# Designing a minibinder against a TetR family regulator

The target is a TetR family transcriptional regulator from Corynebacterium endometrii.

Target sequence: MRAIVDAAEEIVQVGGAEALTVGAVADRVGLARNSLYRYVKSLDQLRGMVMERHVPEMFGTILRAVREAEDPEVALEAYVRTNLLIAADGRNVWLMELAEGLTGKLPERITELYVTLMREITAVLRHFDPETALFTGEMVNSVVVAGFTAVERGDDPELINSRCCDAVLAIARQRAAVAPAS

Starting binder sequence: NDEEVEEELKKLAKEFRKLMYKILEDDNITPDQNKELSELMRQLIKVAGGKFSRKDFFPLFLFAFFFKVPKK

All structures and binding outcomes here are computed predictions, not experimental measurements.

## The binder's Leu24–Asp27 stretch and third helix

Design 1. What does D27G + F58W do to the starting binder?

Result: A predicted loss. Glycine keeps the backbone hydrogen bond from binder Asp27 to target Arg119 but cannot form the salt bridge. Binder Phe58 rests against target Met58 and Asn92, whereas the tryptophan only grazes target Asn141, and the binder shifts position. Either replacement could be responsible.

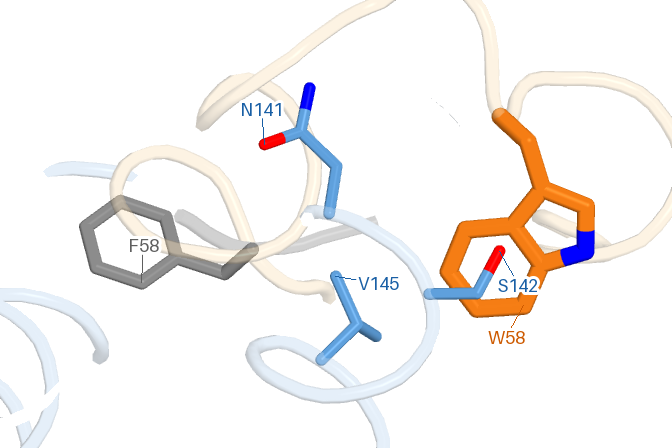
F58W near target Asn141, Ser142 and Val145, with the old binder laid onto the new pose, the old side chain gray, the new one orange and target residues blue. In every panel, a dashed line is a polar contact in that particular model; the text follows the consensus of the predictions, so the two can differ.

Design 2. How does L24H + F61E compare with the starting binder?

Result: It is predicted to bind far worse. Binder Leu24 ordinarily lies against target Met118, Arg119 and Leu134, and binder Phe61 against target Tyr114. The variant cannot be placed reliably, so its contacts are unknown. Making two hydrophobic contact residues polar or charged is a plausible cause.

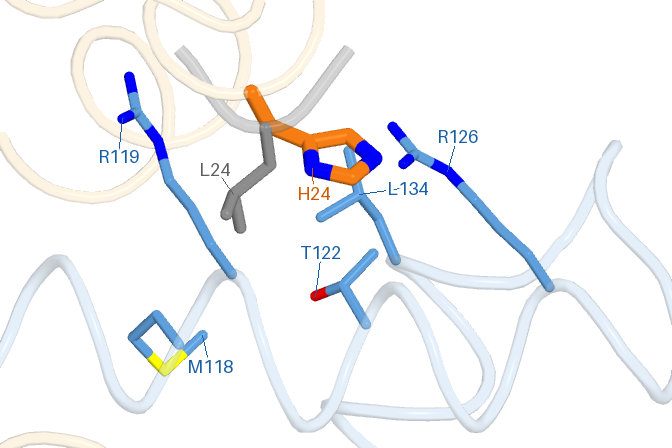
L24H beside target Met118, Arg119, Thr122, Arg126 and Leu134.

Design 3. What follows from D27Y + F61M?

Result: The pair is predicted to weaken binding greatly. Tyrosine retains the backbone bond to target Arg119 but has no charge to pair with it. Methionine loses both the packing and the backbone hydrogen bond that binder Phe61 makes with target Tyr114, and only brushes target Val145. The binder shifts, probably because two anchors are disturbed at once. The start remains the running best.

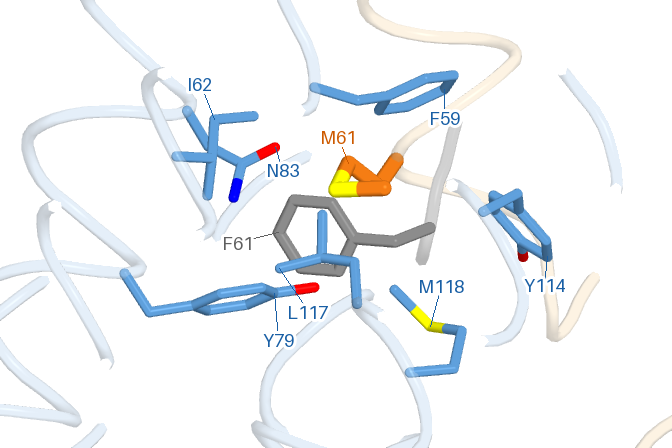
F61M near target Phe59, Tyr114 and Met118, with the old binder laid onto the new pose.

## The two ends of the binder's third helix

Design 4. What happens with D56S + P59K?

Result: A predicted gain, making this the running best. Neither binder Asp56 nor Pro59 has a steady target contact. The new Ser56 hydrogen-bonds to target Asn92 and touches it and Phe148. The new Lys59 lies along target Phe148, hydrogen-bonds to Thr149 and forms a salt bridge with Glu152. Lysine seems well suited here, offering a hydrocarbon stem to the ring and a positive tip to the acid, though the two replacements share the credit.

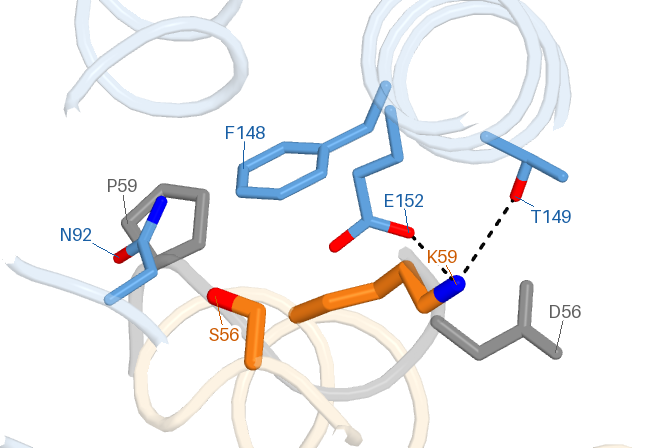
D56S + P59K with target Asn92, Phe148, Thr149 and Glu152, the old binder laid onto the new pose.

Design 5. How does S56R + F66L fare against design 4?

Result: It is predicted to be deleterious. Arginine reaches target Glu152 without forming a salt bridge and gives up binder Ser56's contacts with target Asn92 and Phe148. Leucine preserves binder Phe66's contacts with target Glu138 and Asn141 and adds Ser142. The visible losses point toward position 56, where a small polar group may fit better.

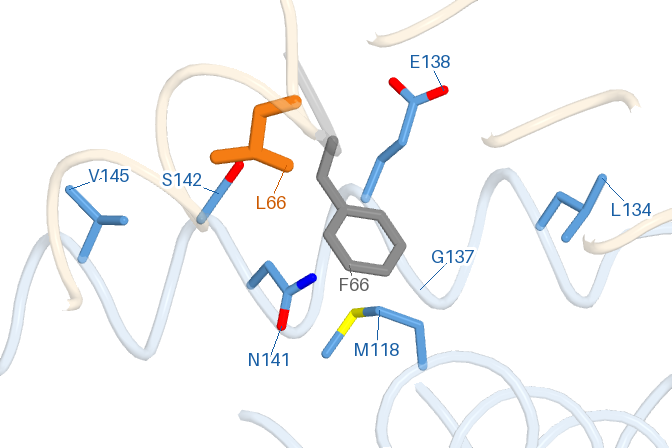
F66L beside target Glu138, Asn141 and Ser142.

## The binder's first two helices and their neighbors

Design 6. What is the effect of L24M + I45M?

Result: A large predicted loss. Binder Met24 still meets target Met118 and Arg119, but loses Leu134 and the backbone hydrogen bond to Arg126. Binder Met45 keeps target Met96, Ala99 and Leu106 but loses Glu100. The salt bridge from binder Asp27 also disappears. Hydrophobicity alone seems insufficient: flexible methionine may not reproduce the fit of the branched side chains.

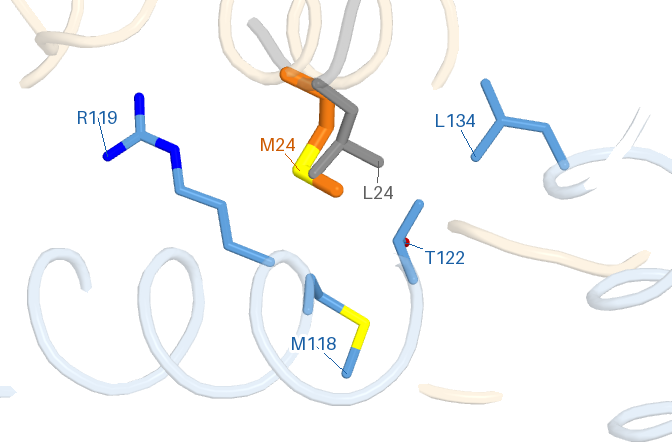
L24M beside target Met118, Arg119, Thr122 and Leu134.

Design 7. What does I29L + F58W do to design 4?

Result: It is predicted to strengthen binding and becomes the running best. Binder Leu29 adds target Glu112 to the existing Val115 contact. Binder Trp58 trades target Val55 and Phe148 for Ile62, keeps Met58, Phe59 and Ile86, and hydrogen-bonds to Asn83 and, through backbone, to Asn92. Binder Asn34 also gains hydrogen bonds to target Glu108, Thr111 and Glu112.

Tryptophan's broad ring and NH group suit a hydrophobic pocket with a polar partner. The same replacement misses this pocket in design 1, so its fit appears to depend on the rest of the binder.

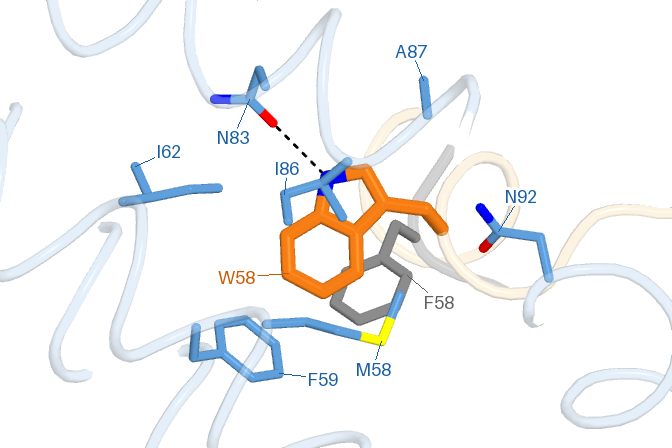
F58W among target Met58, Phe59, Ile62, Asn83, Ile86 and Asn92.

Design 8. How does D27S + F66Y compare with design 7?

Result: It is predicted to bind worse. Serine hardly reaches target Arg119, losing both the salt bridge and the backbone bond of binder Asp27. Tyrosine contacts target Ser142 in place of the Gly137, Glu138 and Asn141 touched by binder Phe66. The missing charge pair is a likely contributor, as in designs 1 and 3.

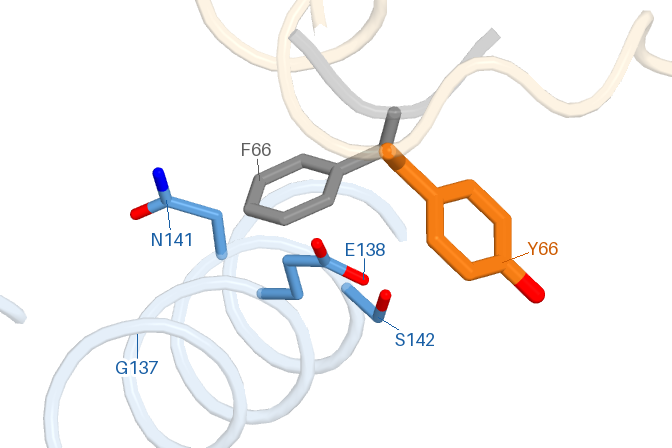
F66Y near target Gly137, Glu138, Asn141 and Ser142.

Design 9. What comes of M20L + R42M?

Result: The pair is predicted to be neutral, and design 7 stays the running best. Binder Leu20 holds target Tyr114 and Met118 but lets go of Val115. Binder Met42 keeps the arginine's contacts with target Gly104 and Lys105 and adds Leu102. This suggests that packing matters more than charge at position 42, although opposing effects could cancel.

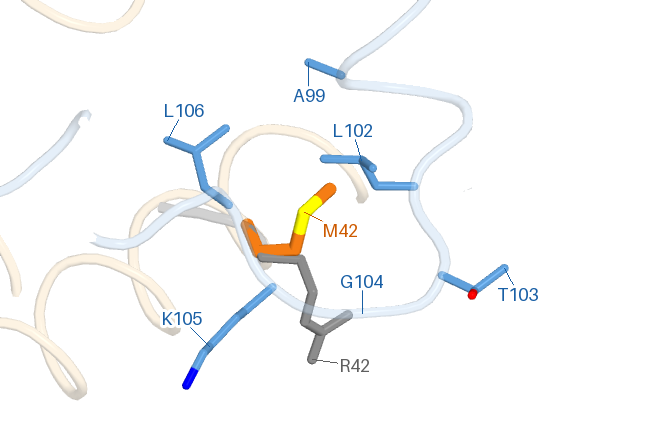
R42M beside target Leu102, Gly104 and Lys105.

## The binder's third helix and loop regions

Design 10. What does L62F + F66Q change?

Result: It is predicted to be advantageous, and takes over as the running best. Binder Leu62 touches target Val144 and Val145, and the larger phenylalanine extends this to Asn141 and Phe148. Binder Gln66 leaves target Gly137, Glu138 and Asn141 for Val145. A ring at 62 plausibly covers this largely hydrophobic surface more fully, but its effect is not separated from the glutamine's.

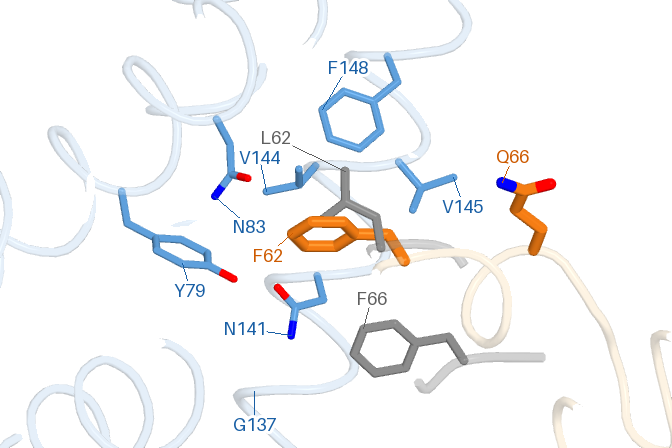
L62F + F66Q with target Asn141, Val144, Val145 and Phe148.

Design 11. How does design 10 respond to D27Y + K55E?

Result: The replacements are predicted to be highly damaging. No dependable bound arrangement emerges, so the new contacts cannot be read. Tyrosine removes the charge that pairs binder Asp27 with target Arg119. Binder Lys55 only skims target Asn92, Val93 and Met96, which makes position 27 the likelier culprit, though the charge reversal at 55 may also matter.

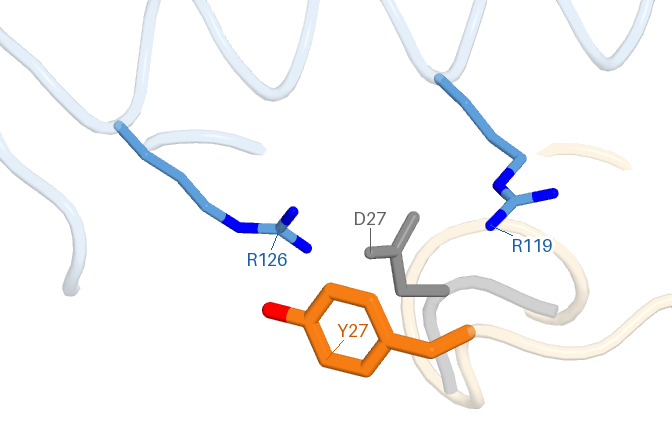
D27Y near target Arg119 and Arg126, with the variant laid onto the earlier design's pose.

Design 12. What about G49N + F65W?

Result: It is predicted to be tolerated, with no clear change, so design 10 stands. Binder Gly49 is only marginally in contact with target Glu100, and asparagine finds no steady partner. Binder Trp65 keeps the phenylalanine's packing on target Glu138 and Asn141, adding a hydrogen bond to Tyr114 and a backbone one to Ser142. Binder Tyr21, however, loses its packing on target Glu138. Extra hydrogen bonds need not bring a predicted gain.

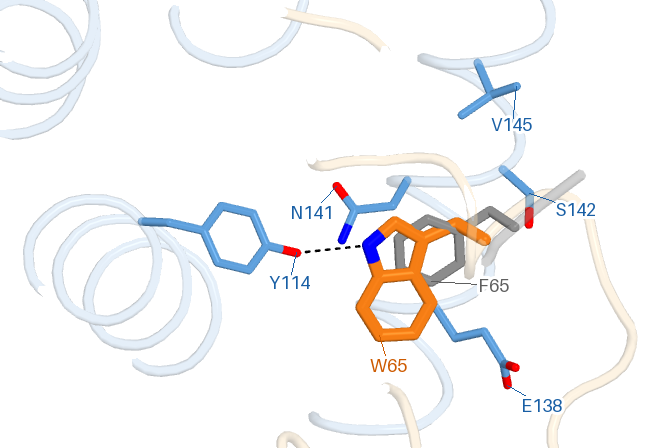
F65W with target Tyr114, Glu138, Asn141 and Ser142.

Design 13. What is the outcome of R17E + L29M?

Result: A predicted loss. Binder Arg17 makes only faint contact with target Glu138, but glutamate brings a like charge close to it, which probably causes repulsion. Binder Met29 touches target Glu112 and Val115 just as leucine does, while binder Asn34 rearranges its contacts and Ile23 leaves target Val115. Both replacements may contribute.

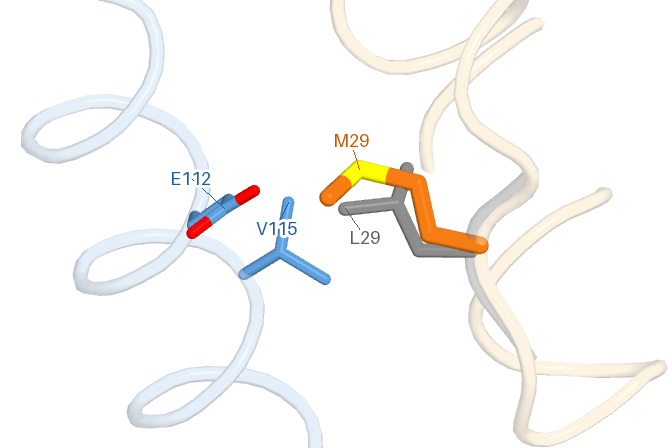
L29M beside target Glu112 and Val115.

Design 14. How does L29E + F61E fare?

Result: It is predicted to weaken binding severely. Binder Glu29 keeps target Val115 but loses Glu112, itself an acid, and binder Asn34 loses hydrogen bonds to target Glu108 and Thr111. Binder Glu61 still meets target Tyr114 but gives up the phenylalanine's contacts with Phe59 and Ile110. Placing carboxylates against these hydrophobic surfaces is probably costly.

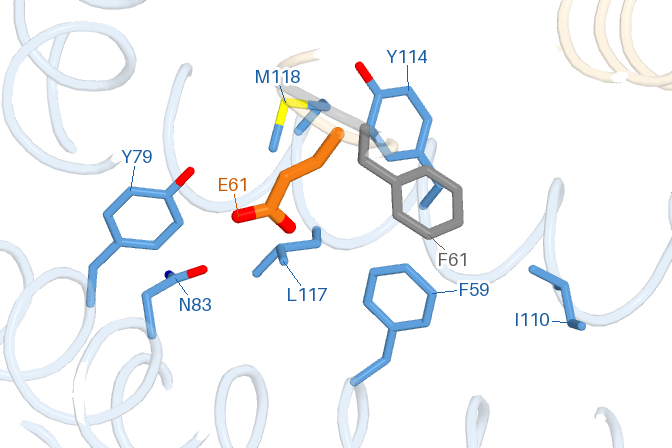
F61E near target Phe59, Ile110 and Tyr114.

Design 15. What does F62L + A64M do to design 10?

Result: It is predicted to bind worse. Back at binder position 62, leucine touches target Val144, Val145 and Phe148 but misses Asn141. Methionine replaces an alanine with no steady contact and only grazes target Tyr114. Binder Trp58 also loses target Ala87. Together with design 10, this suggests a preference for the ring at 62, though neither design tests it alone.

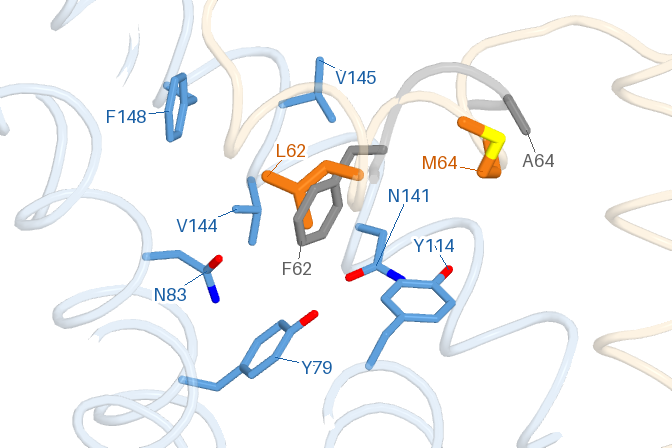
F62L + A64M with target Tyr114, Asn141, Val144, Val145 and Phe148.

## The overall best design

Design 10 is the best overall. It carries I29L + D56S + F58W + P59K + L62F + F66Q and is predicted to bind far better than the start, with a confidently modelled interface.

Final binder sequence: NDEEVEEELKKLAKEFRKLMYKILEDDNLTPDQNKELSELMRQLIKVAGGKFSRKSFWKLFFFAFQFKVPKK

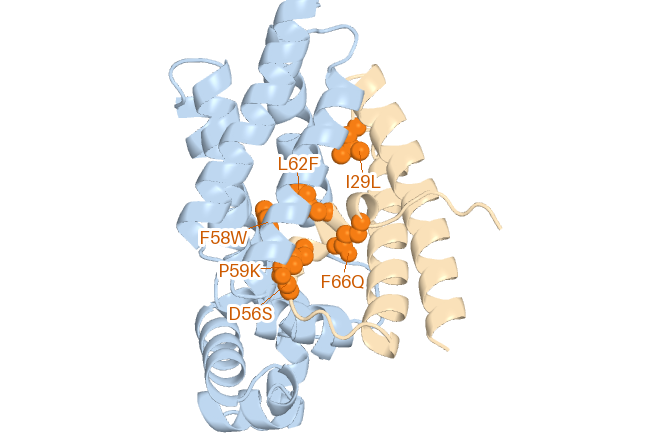
The final complex, with the target pale blue, the binder pale orange and the side chains that differ from the start as orange spheres.

## What this target wants from a binder

Every replacement is tested with a partner, so preferences at single positions are inferences.

The predictions favor an aromatic cluster on the binder's third helix: Trp58 in the pocket around target Met58, Ile62, Asn83 and Ile86; Phe61 against target Phe59, Ile110 and Tyr114; and Phe62 across target Asn141, Val144, Val145 and Phe148. Binder Phe57, never varied, packs around target Leu95 and Met96. Nearby, small polar Ser56 and positive Lys59 are favored, the lysine pairing with target Glu152.

Elsewhere they favor branched hydrophobic side chains: binder Leu24 against target Met118 and Leu134, Leu29 against target Val115, and Ile45 against target Ala99 and Leu106. Binder Asp27 supplies the negative charge for target Arg119, and every design that replaces it is a predicted loss. Binder positions 20, 42, 49 and 65 appear more forgiving, and position 66 accepts glutamine alongside Phe62.

The predictions argue against acids at binder positions 17, 29 and 61, arginine at 56, histidine at 24, and methionine in place of the side chains at 24, 29, 45 and 61.